User: The target is the peptidase C39 domain-containing protein from Methylophaga, possibly just one domain of it.

Target sequence: MNSQSNYWAIVQEETTGCGIAACANLAQISYAEAKQLANSLGIYAEDKRLWSETAHIRQLLSALNIAASKKQTAFDSWDKLPEKALIALKWREKSGNAFWHWAVFIRQGNDAIVIDSAQRLKSPIRTDFGRMKPKWFIEVE

Starting nanobody, numbered sequentially along the chain: QVQLQESGGGLVQPGGSLRLSCAASGSPLSIYTNGWYRQPPGKQREWVATIFIRGIIAYADSVKGRFAISRDNAKNTVYLQMNDLKPEDTAVYYCNADRGEDESWGQGTQVTVSS

All structures and outcomes here are computed predictions, with no laboratory measurement behind them.

How should the binder's F52→E + I53→F + A58→L + Y59→W rank against the starting design in predicted binding?

Expert: About level. These CDR2 substitutions add an acid and enlarge three side chains, but neither nanobody is placed reliably on the target, so their contacts are unknown. The starting design remains the baseline.

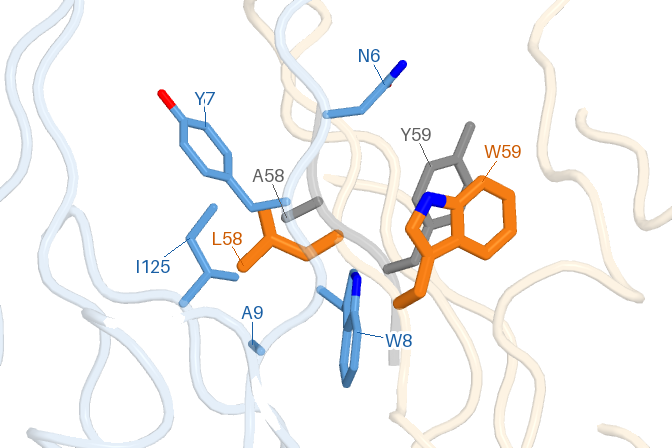
Binder Y59→W and A58→L with target N6, Y7, W8, A9 and I125, with old side chains gray, new ones orange and target residues blue. Dashes in these pictures mark polar contacts in a single prediction; the discussion ignores those that don't recur across predictions.

User: Is F52→Y + A58→V predicted to reduce binding?

Expert: Yes, it is. The pair adds a hydroxyl to one CDR2 side chain and branching to another. With the binding position still uncertain, no contact explains the drop.

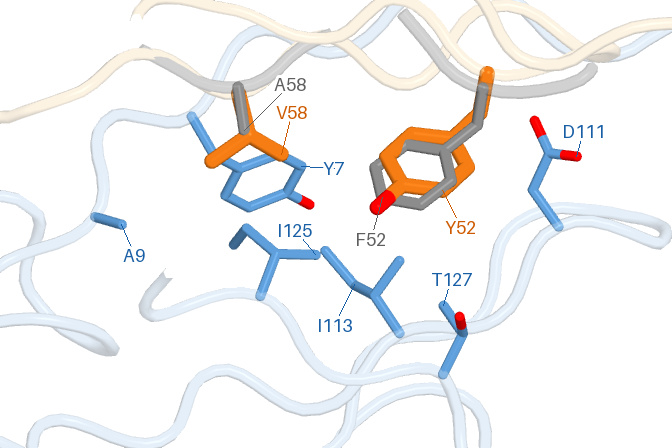
Binder F52→Y and A58→V with target Y7, A9, D111, I113, I125 and T127.

User: Is the computed effect of F52→D + R54→I + G55→Y + Y59→F on affinity positive, negative or null?

Expert: Negative. CDR2 becomes more acidic and loses a glycine, which can adopt backbone angles that tyrosine seldom does. Either could matter, but there is no dependable structure to check.

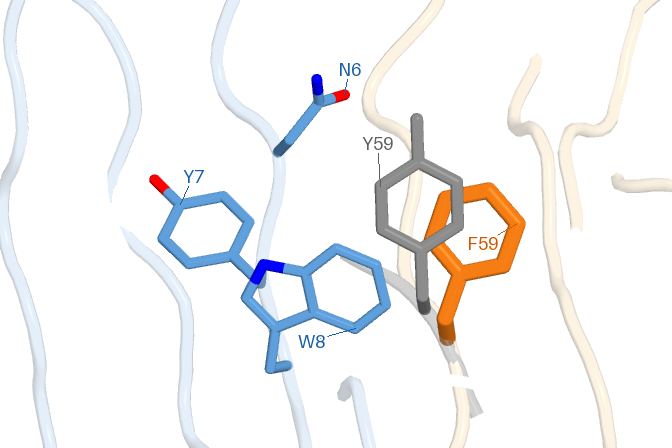
Binder Y59→F with target N6, Y7 and W8.

User: Does R54→N + I57→S improve predicted binding?

Expert: No, it makes it worse. A long basic side chain and a hydrophobic one in CDR2 both become short and polar. The interface stays undefined, and their effects cannot be separated.

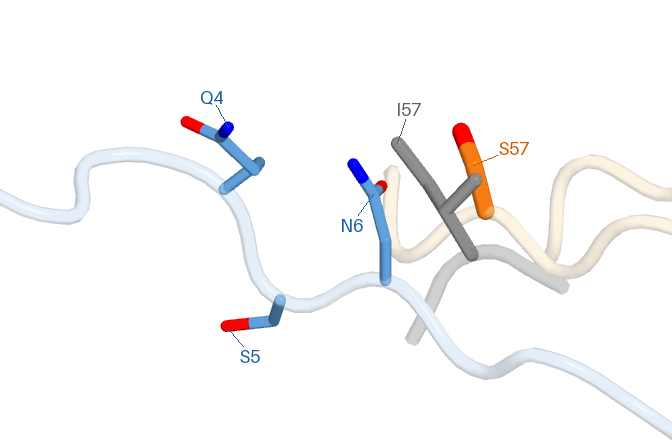
Binder I57→S with target Q4, S5 and N6.

User: Summarise the expected binding consequence of I51→S + G55→N + I56→N.

Expert: Reduced binding is predicted. CDR2 gives up two hydrophobic side chains and its glycine for polar residues. That could affect the nanobody's own fold or its fit to the target, and the uncertain model cannot say which.

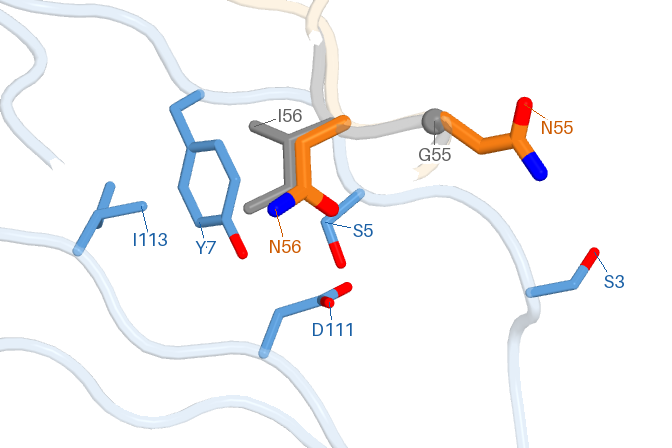
Binder I56→N and G55→N with target S3, S5, Y7, D111 and I113, the old binder overlaid on the new pose.

User: Where does I57→T + A58→E + Y59→T rank against the baseline?

Expert: Below it in predicted binding. The end of CDR2 becomes more polar, gaining a charge and losing an aromatic ring. No trustworthy contacts account for the result.

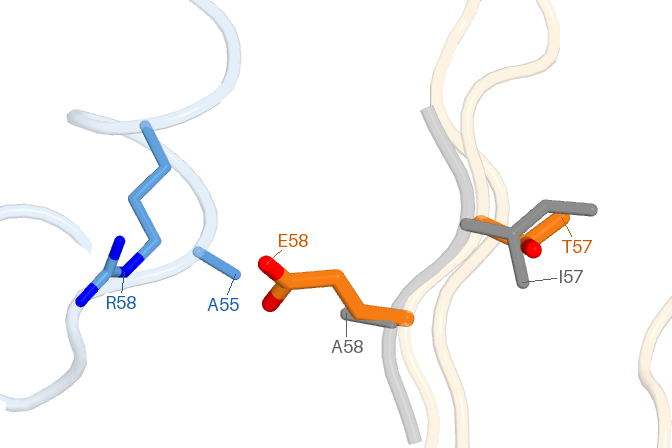
Binder A58→E and I57→T with target A55 and R58, the old binder overlaid on the new pose.

User: Does I51→F + F52→W + R54→W reduce modelled binding?

Expert: Yes. All three CDR2 positions receive large aromatic rings. Such rings can bury plenty of surface when there is room for them, but this candidate finds no convincing fit.

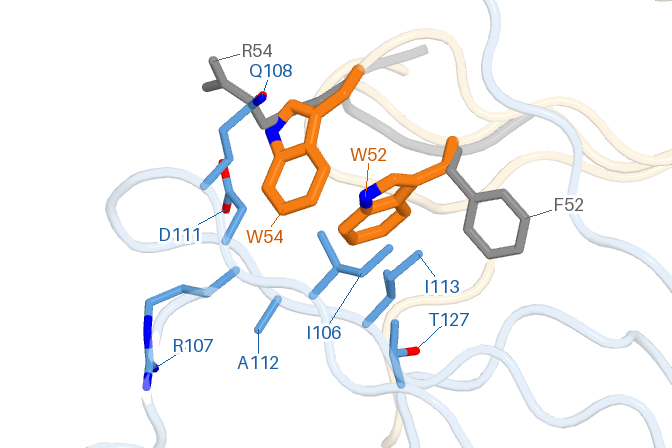
Binder R54→W and F52→W with target I106, R107, Q108, D111, A112, I113 and T127, the old binder overlaid on the new pose.

User: Which way does F52→Y + I57→D move predicted affinity, if at all?

Expert: Downward. CDR2 keeps a ring at 52 and swaps a hydrophobic side chain for an acid at 57. The placement remains too doubtful to supply a reason.

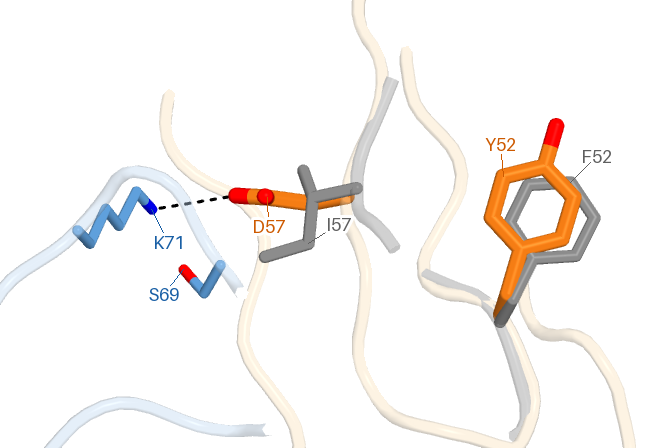
Binder I57→D and F52→Y with target S69 and K71, the old binder overlaid on the new pose.

User: Is I51→L + G55→R + A58→S expected to improve binding?

Expert: No, the prediction worsens. The biggest chemical change in this CDR2 set is from glycine to a long, charged arginine. All three candidates replacing G55 have lost ground, though each carries other substitutions and lacks a reliable interface.

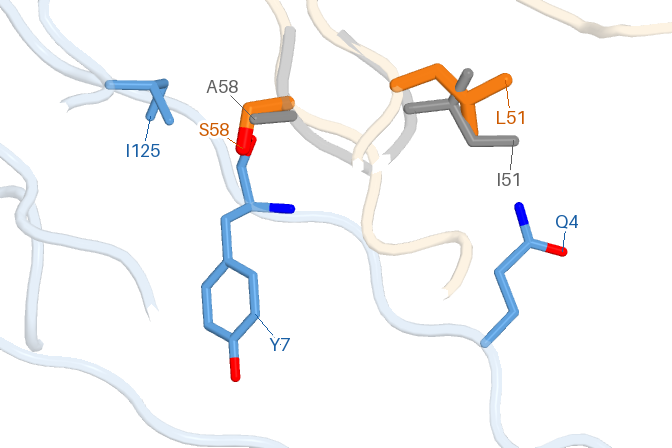
Binder A58→S and I51→L with target Q4, Y7 and I125.

User: In brief, what does F52→Y + A58→S do to binding?

Expert: It weakens predicted binding. Each CDR2 residue gains only a hydroxyl, and the contacts are again unresolved. Tyrosine at 52 has now appeared in three losing candidates, but never alone.

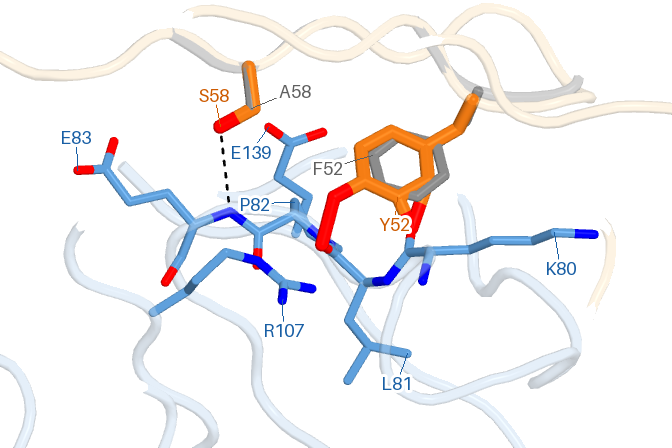
Binder F52→Y and A58→S with target K80, L81, P82, E83, R107 and E139, the old binder overlaid on the new pose.

User: How does F52→H + I53→V + I56→V compare with the baseline?

Expert: It ranks lower in predicted binding. CDR2 gets a more polar ring and two shorter hydrophobic side chains, without settling on the target. After all these candidates, the baseline is still the starting design.

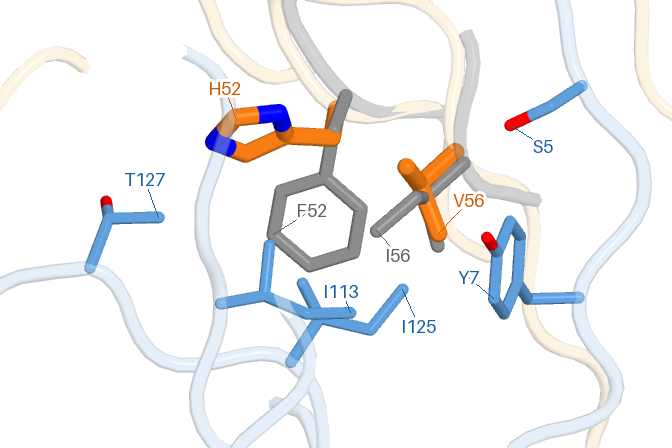
Binder I56→V and F52→H with target S5, Y7, I113, I125 and T127, the old binder overlaid on the new pose.

User: Is F52→A + I53→P predicted to reduce binding?

Expert: No, it increases predicted binding greatly, and this candidate becomes the baseline. The nanobody now has a well-defined position on the target. Binder A52 just grazes target D111 and I113, and binder P53 brushes target D111.

Such light contacts suggest that the gain comes through the shape of CDR2. Alanine is smaller than anything else tried at 52 and may let the loop approach more closely, while proline may fix its turn. The two arrive together, so neither can take the credit alone.

Further along, the backbones of binder I57 and Y59 hydrogen-bond to the target backbone, both at Y7 and the latter also at A9, much as neighbouring strands do in a β-sheet.

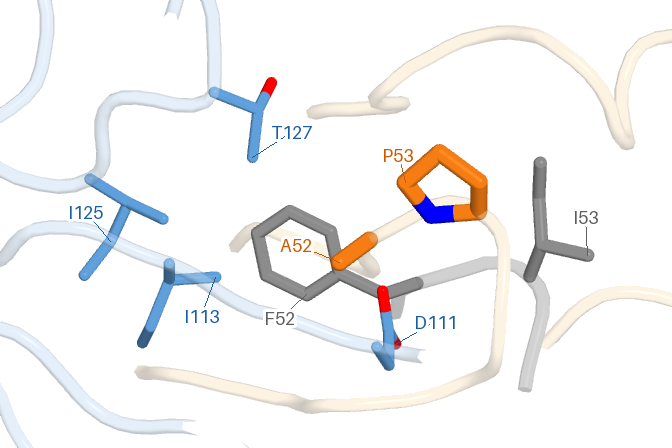
Binder F52→A and I53→P with target D111, I113, I125 and T127.

User: Is the predicted effect of N34→M + I56→L + I57→M + Y59→R positive, negative or null?

Expert: Positive, so all four are carried forward. In CDR2, L56 keeps the isoleucine's contacts with target Y7, Q108, D111 and I113, and its backbone hydrogen bond to D111. It loses target A112 but reaches S5. Binder M57 still rests against target N6 and bonds to Y7, and adds a backbone pairing with S5.

Binder R59 keeps the backbone bonds to target Y7 and A9, so these do not need tyrosine. Position 34, in CDR1, has no consistent target contact before or after. Elsewhere, binder A52 sits more firmly against target D111, while binder T33 loses a hydrogen bond to target T127. The longer strand pairing is a plausible source of the gain, though no substitution is isolated.

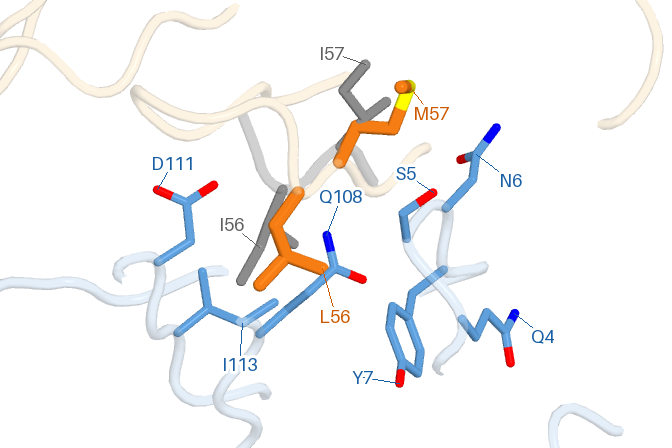
Binder I56→L and I57→M with target Q4, S5, N6, Y7, Q108, D111 and I113.

User: Does L56→Y + G100→Y improve modelled binding?

Expert: No, it makes it far worse, and the baseline stays. The nanobody shifts on the target. Binder Y56 retains target Y7 and I113 and reaches I106 and I115, but loses S5, Q108 and D111, including the backbone bond to D111. In CDR3, where G100 had no lasting contact, Y100 hydrogen-bonds to the backbone of target N110 and A112 and lies against F129.

Binder T50 also gains a hydrogen bond to target S123, and binder E101 meets target D128. However, binder W47 leaves target I125, and binder A52 and R54 lose their contact and backbone bond, respectively, with target D111. Tyrosine may be too bulky where isoleucine and leucine fit, or Y100 may draw the binder out of place. Either way, the new contacts do not appear to repay the losses.

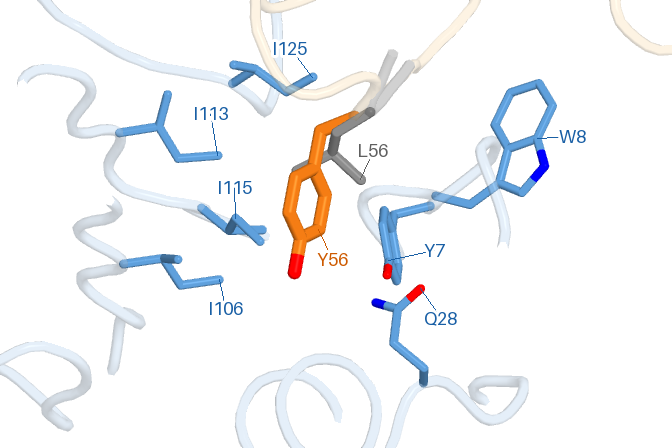
Binder L56→Y with target Y7, W8, Q28, I106, I113, I115 and I125, the old binder overlaid on the new pose.

User: Sum up the expected consequence of T33→V + M57→S + R59→S.

Expert: Enhanced binding is predicted, and all three are kept. In CDR1, T33 only skimmed target T127, whereas V33, with a methyl in place of the hydroxyl, nestles against it.

Binder S57 keeps the backbone pairing with target Y7 and now pairs with N6 instead of S5, which it still touches. Its hydroxyl also hydrogen-bonds to target N6. Binder S59 preserves the backbone bonds to target Y7 and A9 and adds a hydrogen bond to S5. Meanwhile, binder L56 trades target S5 for N6, and binder W105 loses contact with target K122.

Short polar side chains seem to suit this polar stretch of the target, though V33 may share the credit. Serine at 57 also appeared in a losing candidate, with R54→N and the original F52 and I53, so its value may depend on the rest of the loop.

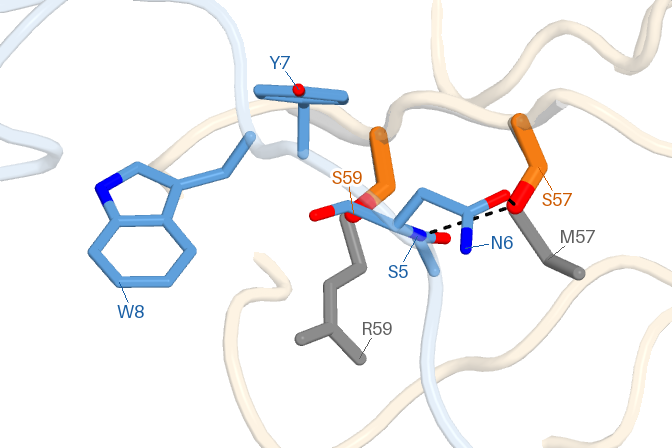
Binder M57→S and R59→S with target S5, N6, Y7 and W8.

User: Which design is best overall, and what does this target want from a binder?

Expert: The best carries T33→V + N34→M + F52→A + I53→P + I56→L + I57→S + Y59→S. Its predicted binding is far better than the starting design's, and its interface is modelled with confidence.

Final sequence: QVQLQESGGGLVQPGGSLRLSCAASGSPLSIYVMGWYRQPPGKQREWVATIAPRGLSASADSVKGRFAISRDNAKNTVYLQMNDLKPEDTAVYYCNADRGEDESWGQGTQVTVSS

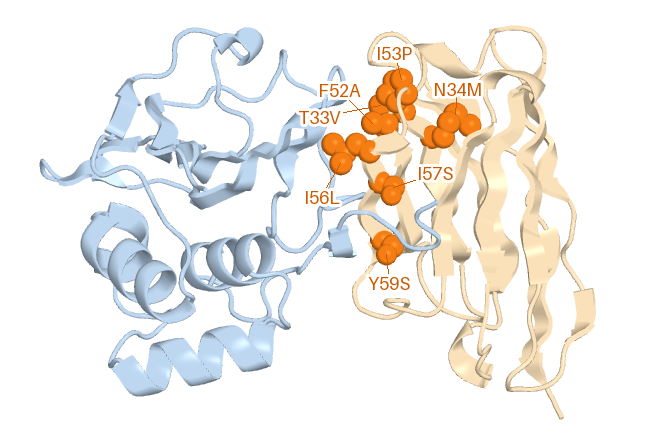
The whole final complex, with the target pale blue, the binder pale orange and side chains that differ from the start as orange spheres.

The predictions favor a CDR2 that pairs with the target's backbone from N6 to A9, with serines at binder 57 and 59 to hydrogen-bond to target N6 and S5. They favor small A52 together with P53, and the backbone of binder R54, G55 and L56 bonding to target D111. Position 56 appears to suit a medium-sized aliphatic side chain among target Y7, Q108 and I113. Binder A58 fits against target Y7 and I125, and V33 against target T127.

The framework contributes too, though it is never varied here. Binder W47 covers target A9 and S123 to I125, joined at I125 by T50 of CDR2, while binder D61 and K64 flank target W8. Target K122 meets binder Y37 and forms a salt bridge with E103 of CDR3.

The predictions discourage bulky residues at 52, replacing G55, and tyrosines at 56 and 100 together. All of these warnings come from combined substitutions, and the first two rest on candidates with uncertain structures.